Target, the type III-A CRISPR-associated protein Csm2 from Galbibacter: MKNIRQLVSNCREGNKKEIKKFIKELESREKTTPLLEAYSAVATAYKAKIALNPLKKIELLNTYKEAMDTIVEQQKSYEIVFLRFMIEKNIPYGLGLSNNLMQDYTYLTENTKEIEEQDFEESFQKFMNKFMELNRLS

Starting binder, a 69-residue minibinder: EPPTPEERERYQEIYRALQRLKKELKEAEKKGDEEKAEKILRRLEELMRELDELEERHPELGFFAEESQ

Computed backbone of the complex, before any changes:
């Protein structure tokens, strides 16, 4: 998990090279847990970011949405919900795929103790906390 | 120069239209309605050109641009 968390953290700068590294890592893995499935869905969303064709972007984002919503229904954890919040905040709202923002924001702000209870790498904790600080819903 | 409120709204309207038209195109193709499918394709191309122009003028409208700072 350390490597995958580092890779997704590096995608935030919008660097196409880092995004491709993240996608390749998830495409090469068996998805044996809901958490790995969630990161695979995030990789699908980042494929949409780098695709040139807007119709392909929309297809990929719809694929992402179906997968991620199913995964959150199976396992609602701070990390998985954070991943959905991060993607939904950063895709065009006009697509109608960002319908969980308030629900997820509420969950994340009410369950911050899960960060402390889970032994996340310090850099990943900072990544998540900084994202939440910059993306407050009021 | 940042996008105007009108440009921000138009960006979301374009994606809303692209999502709807993609679904309508699939339905037209399933029914074999070639004339309708062609009209939808022309409209999609127009909207995709407008989207590209908005993103060229305002790169901050693109996916994940908000975190670029």
């Amino acid at each position: 998990m350390k490597n995958i968390r580092q890779l997704v953290s590096n995608c935030r700068e919008g660097n196409k090279k880092e995004i491709k590294k993240f996608i390749k890592e998830l495409e090469s893995r068996e998805k044996t847990t809901p958490l790995l499935e969630a990161y695979s869905a995030v990789a699908t969303a980042y494929k949409a970011k780098i695709a040139l064709n807007p119709l392909k972007k929309i297809e990929l984002l719809n694929t992402y949405k179906e997968a991620m919503d199913t995964i959150v229904e199976q396992q609602k954890s701070y990390e998985i919900v954070f991943l959905r919040f991060m993607i939904e905040k950063n895709i065009p709202y006009g697509l109608g795929l960002s319908n969980n923002l308030m629900q997820d924001y509420t969950y994340l702000t009410e369950n911050t103790k899960e960060i402390e209870e889970q032994d996340f790498e310090e850099s990943f904790q900072k990544f998540m906390n900084k994202f939440m600080e910059l993306n407050r819903l009021s | 120069e940042p996008p105007t409120p009108e440009e921000r709204e138009r960006y979301q309207e374009i994606y809303r239209a692209l999502q709807r038209l993609k679904k309508e195109l699939k339905e037209a193709e399933k029914k074999g309605d070639e004339e309708k499918a062609e009209k939808i394709l022309r409209r999609l191309e127009e909207l995709m050109r407008e989207l590209d122009e908005l993103e060229e003028r305002h790169p901050e409208l693109g996916f994940f641009a908000e975190e670029s700072q």

The target site spans a largely helical stretch from A45 to N62, a second stretch from I87 to L97, and the area around R12. The binder faces it with two helices and a C-terminal loop. All structures and effects described here are computed predictions of the interface, not measurements. Each mutant is built on the current lead, the best design so far, and compared with it.

## Mutant 1

Can R57K be regarded as beneficial for engaging the target?

Prediction: No, it is inconsequential, and the current lead stays. Neither arginine nor lysine at this helix 2 position keeps steady contact with the target.

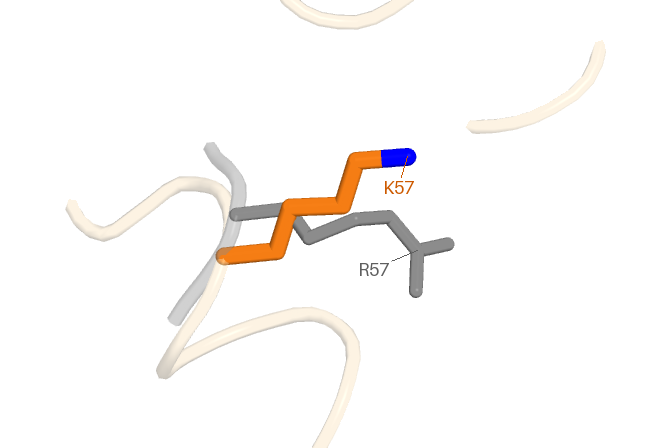
R57K, with no target residue near enough to draw; close-ups show old side chains in gray, new ones in orange and target residues in blue. In every panel, a dashed line is a polar contact in that particular model; the text counts only contacts that most of the models share.

## Mutant 2

How does the M48I mutant bind compared with the current lead?

Prediction: More tightly, and it becomes the lead. Both side chains rest against target P54 and L55 from helix 2. Stiffer, branched isoleucine may fit this nonpolar patch better, though the unchanged contacts cannot show that.

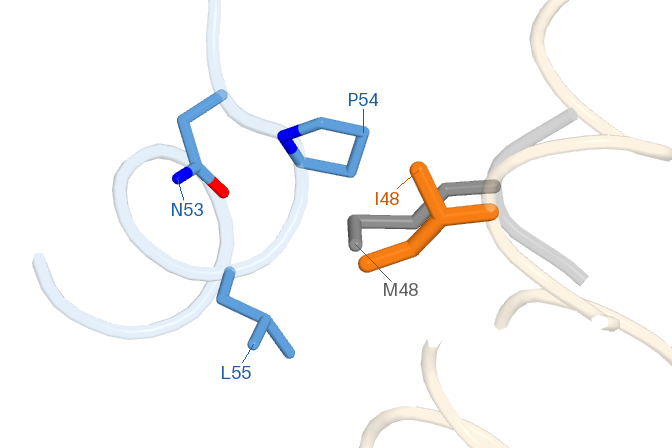
M48I beside target N53, P54 and L55.

## Mutant 3

If F63E went into the binder, would the complex be more or less stable?

Prediction: Far less stable, so it is dropped. In the binder's loop, F63 nestles among target A48, K49, K57, L61 and P92. Glutamate yields no reliable model of the complex, probably because burying a charge there is costly despite the nearby lysines.

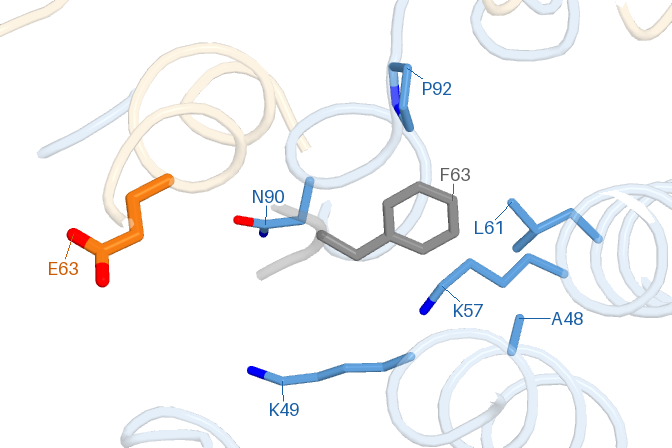
F63E overlaid on the earlier pose, near target K49, K57, L61 and P92.

## Mutant 4

Briefly: Q69E and binding?

Prediction: No real effect, and the lead is unchanged. The binder's terminal residue has no lasting target contact with or without the charge.

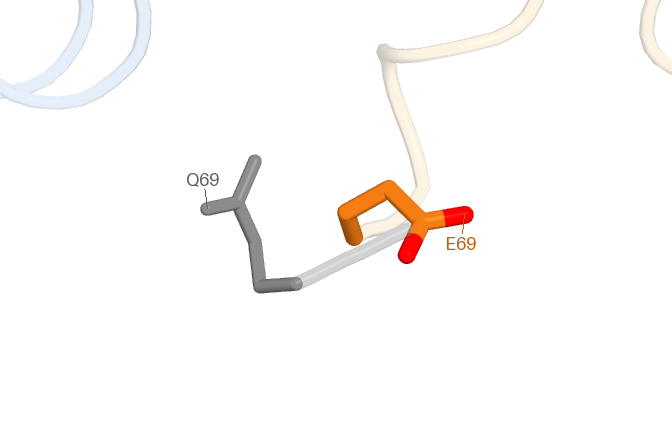
Q69E, with the old binder overlaid on the new pose and no target residue near enough to draw.

## Mutant 5

Does F64D benefit engagement of the target?

Prediction: No, it is highly detrimental and is discarded. The loop's F64 lies against target Y46, K49, I87 and N90, with backbone hydrogen bonds to K49 and N90. With aspartate, no convincing pose emerges; a small, charged group presumably cannot replace the ring's broad surface.

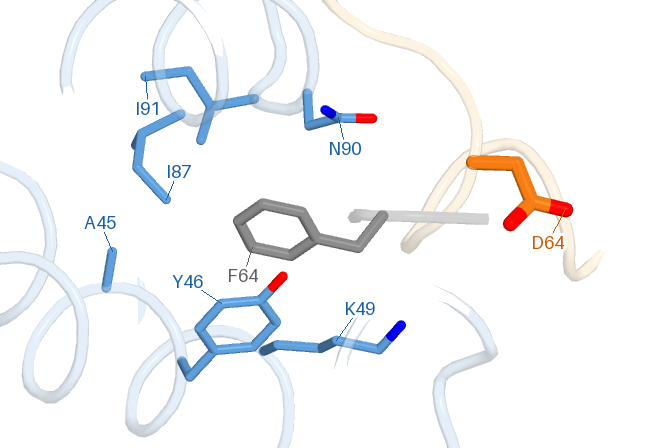
F64D overlaid on the earlier pose, near target Y46, K49, I87 and N90.

## Mutant 6

How does Y15I compare with the current lead in binding?

Prediction: It binds much more weakly and is not kept. From helix 1, Y15 covers target I58, P92 and L95. Isoleucine leaves the binder's placement uncertain, suggesting that this position needs reach as well as hydrophobicity.

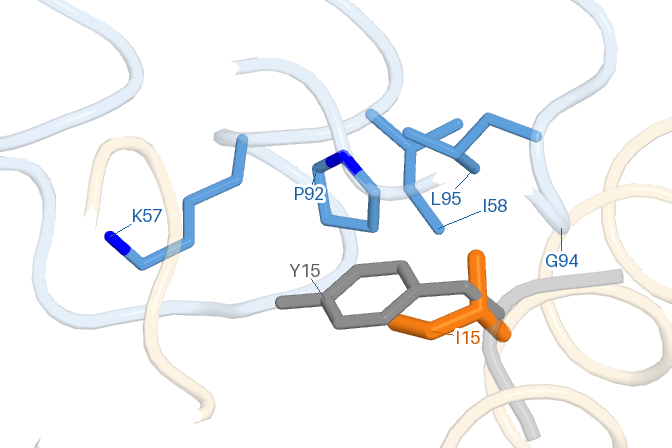
Y15I near target I58, P92 and L95.

## Mutant 7

Would F64W make the complex more or less stable?

Prediction: About equally stable, so F64 stays. Tryptophan still touches target Y46, K49 and N90 and adds A45, but gives up I87 and the backbone hydrogen bonds. The gains and losses may cancel.

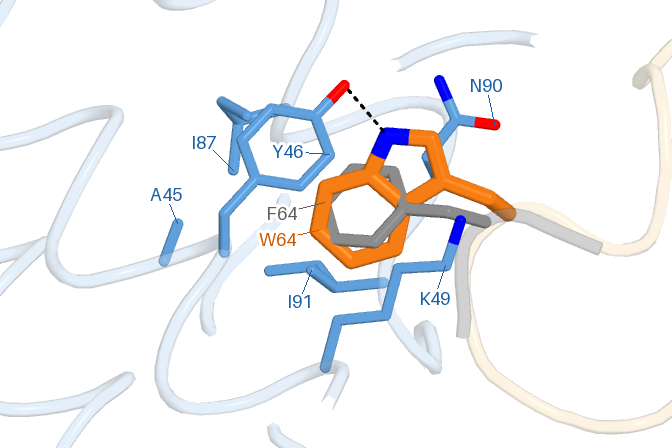
F64W among target A45, Y46, K49, I87 and N90.

## Mutant 8

In short: F63Y and binding?

Prediction: It impairs binding severely and is rejected. Tyrosine adds only a hydroxyl, yet the complex can no longer be modelled with confidence. The pocket around target L61 and P92 may lack room or a hydrogen-bond partner for it.

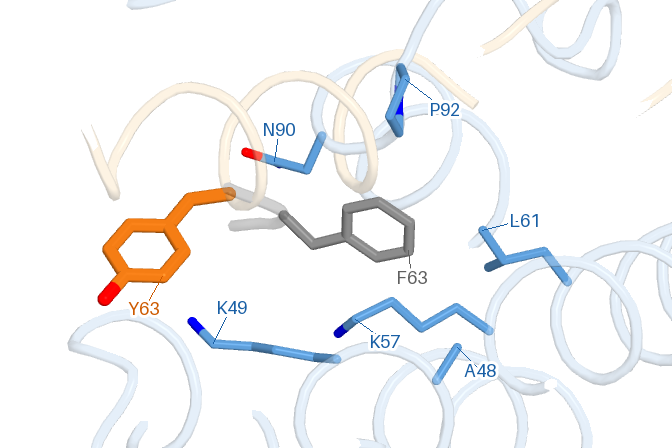
F63Y overlaid on the earlier pose, near target K49, K57, L61 and P92.

## Mutant 9

Can Y15W be counted as a benefit for target engagement?

Prediction: Yes, a large one, and it becomes the lead. Tryptophan retains target I58, P92 and L95 and also reaches P54 and K57. The wider ring seems to bridge the site's two stretches more fully, outweighing the packing lost between binder L18 and target I58, and between binder Q19 and target L95.

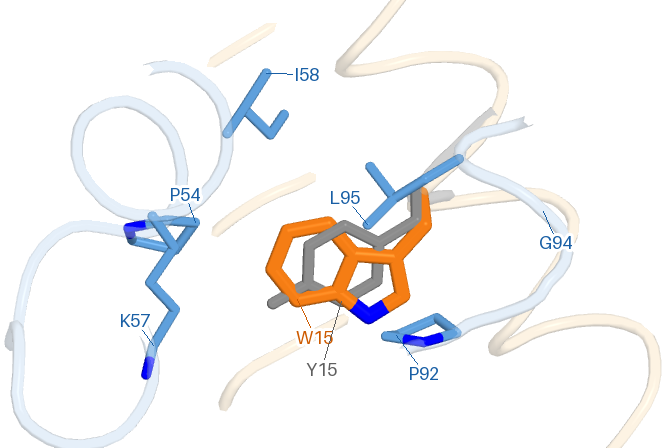
Y15W against target P54, K57, I58, P92 and L95.

## Mutant 10

How does the L18I mutant bind relative to the current lead?

Prediction: More weakly, so L18 stays. On helix 1, leucine only grazes target P54 and I58, whereas isoleucine presses on I58. Binder Q19 and K22 gain packing too, but Q19 loses its hydrogen bond to target N62, which may matter more.

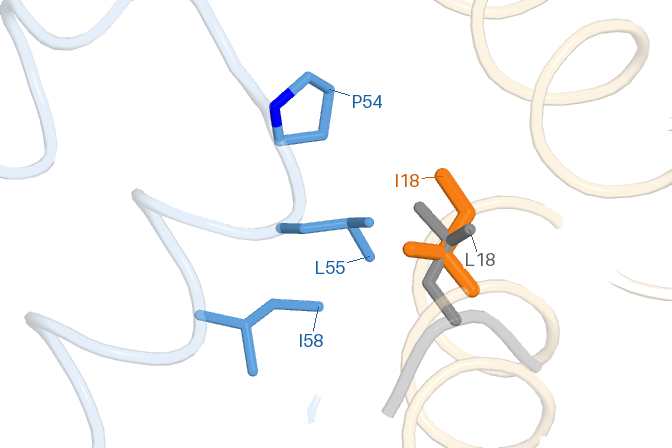
L18I near target P54, L55 and I58.

## Mutant 11

With K22L, L51I and F64Y together, would the complex be more or less stable?

Prediction: Less stable, and none is kept. On helix 1, L22 touches target I58 as lysine did; on helix 2, I51 lets go of target P54. Y64 hydrogen-bonds to the backbone of target A45 and gains I91, but loses Y46, I87 and the backbone bond with N90. Binder Y11 also leaves target P92, and W15 leaves target K57. No single mutation can be blamed.

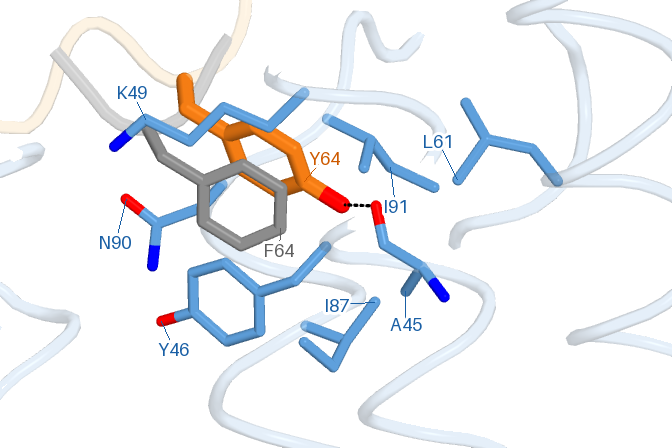
F64Y near target A45, Y46, K49, N90 and I91.

## Mutant 12

Briefly: R16I and binding?

Prediction: It impairs binding greatly, and R16 stays. Both residues meet target G94 from helix 1, so the direct contact explains little. Despite added packing elsewhere, binder Q19 again loses its hydrogen bond to target N62, a possible contributor.

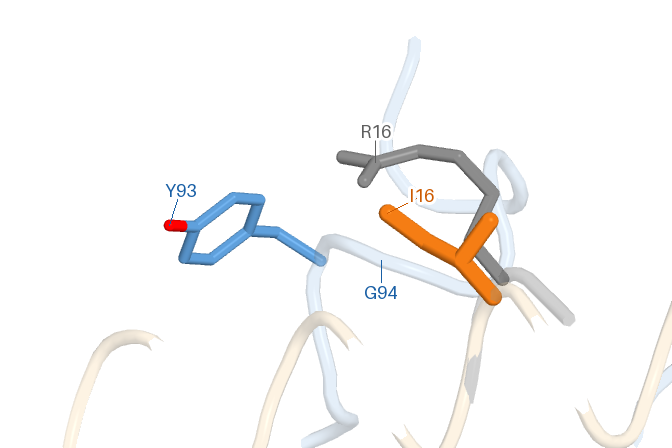
R16I beside target Y93 and G94.

## Mutant 13

Is F63R beneficial for engaging the target?

Prediction: No, it is very detrimental and is set aside. No dependable pose remains. Arginine would bring a positive charge into a largely nonpolar pocket flanked by target K49 and K57, a likely mismatch.

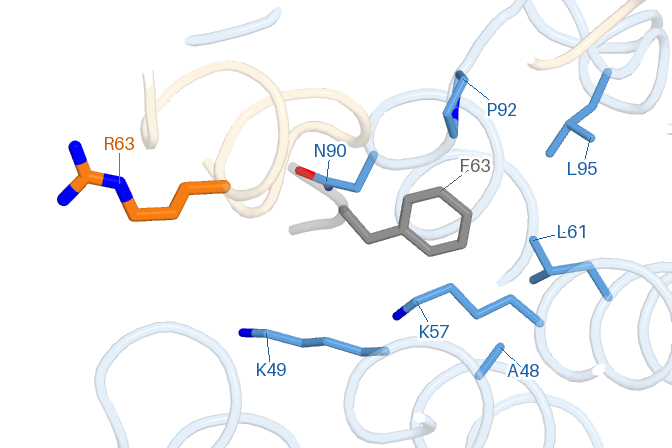
F63R overlaid on the earlier pose, near target K49, K57, L61 and P92.

## Mutant 14

How does Y11A bind next to the current lead?

Prediction: Far more weakly, so Y11 stays. Its ring, on helix 1, leans on target P92, and with alanine the binder finds no trustworthy position. Aromatic rings pack well against proline, and this single pairing appears important.

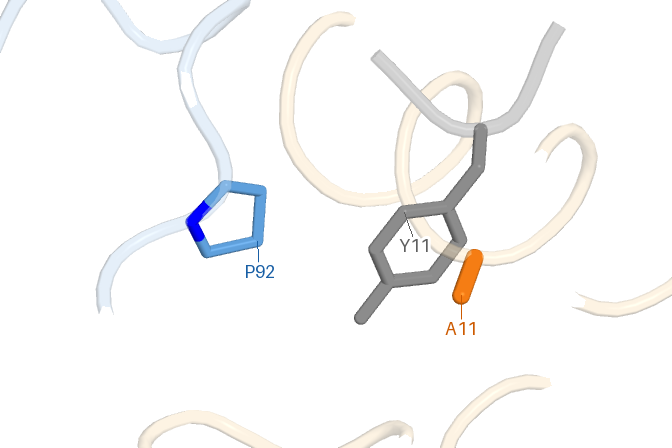
Y11A next to target P92.

## Mutant 15

If F63M went into the binder, would the complex gain or lose stability?

Prediction: It gains stability, and this mutant becomes the lead. Methionine gives up target A48 but holds K49, K57, L61 and P92. Binder Q19 now packs against target L95, and K22 against target L55. Unlike glutamate, tyrosine and arginine, methionine has no strongly polar tip, and its flexibility may let the binder settle better.

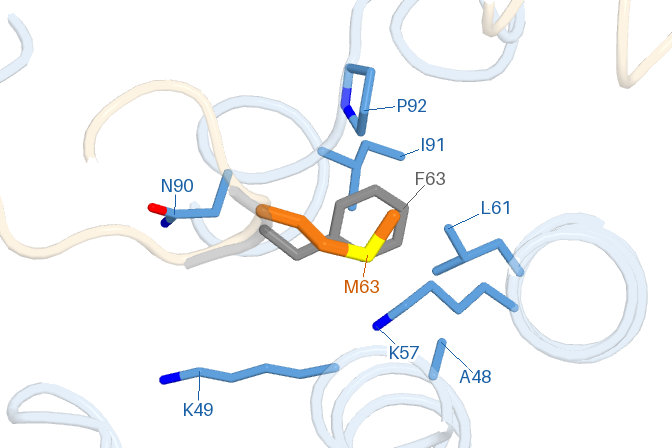
F63M among target K49, K57, L61 and P92.

## Mutant 16

In brief: K22H, L44A and E45R together, and binding?

Prediction: They improve it, and all three enter the lead. H22 keeps target I58 and E59 but drops L55. On helix 2, A44 merely brushes target L55, where leucine packed, and position 45 has no steady contact before or after. These contacts do not explain the gain, and no mutation can be credited alone.

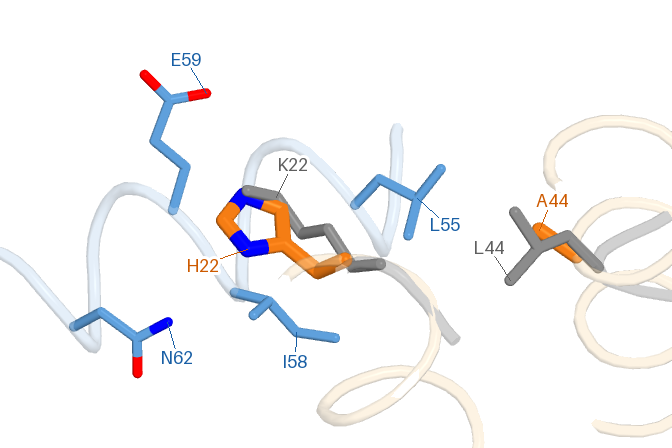
K22H and L44A near target L55, I58, E59 and N62.

## Mutant 17

Can Q19A, F64G and E67G together be regarded as beneficial for target engagement?

Prediction: No, they are detrimental, and none is kept. On helix 1, A19 forfeits hydrogen bonds to target N62 and the L95 backbone. In the loop, G64 only skims target N90 and I91. G67 gains a backbone bond with target N90 but loses glutamate's packing on R12 and hydrogen bond to Y46. Any of these losses could contribute.

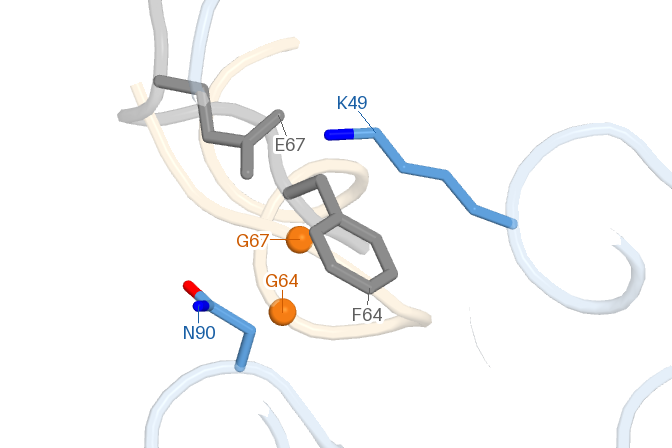
F64G and E67G near target K49 and N90, with the old binder overlaid on the new pose.

## What this target wants

The best design is mutant 16, carrying Y15W, K22H, L44A, E45R, M48I and F63M. It is predicted to bind far better than the start, with a confidently modelled interface.

Its sequence: EPPTPEERERYQEIWRALQRLHKELKEAEKKGDEEKAEKILRRARELIRELDELEERHPELGMFAEESQ

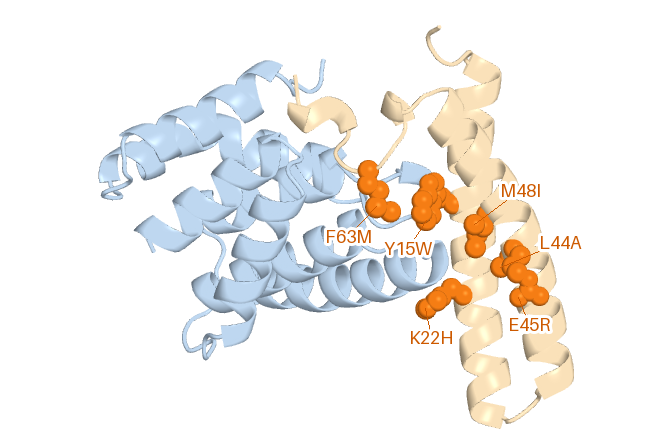
The final complex, with the target in pale blue, the binder in pale orange and side chains that differ from the start as orange spheres.

On helix 1, the predictions favor a large aromatic at position 15, with tryptophan spanning target P54, I58, P92 and L95, and tyrosine at 11 against target P92. They also favor keeping R16 and L18, and the hydrogen bond from Q19 to target N62. Binder Q12 bonds to the target's Y93 and G94 backbone, but is never varied. On helix 2, isoleucine at 48 suits target P54, which binder L51 also covers.

In the loop, the predictions favor a nonpolar side chain at 63, methionine above phenylalanine, and phenylalanine or tryptophan at 64. They argue against charge or a hydroxyl at 63, aspartate at 64, and smaller side chains at 11 or 15. The conservative mutations at binder positions 57 and 69, away from the target, offer no predicted gain.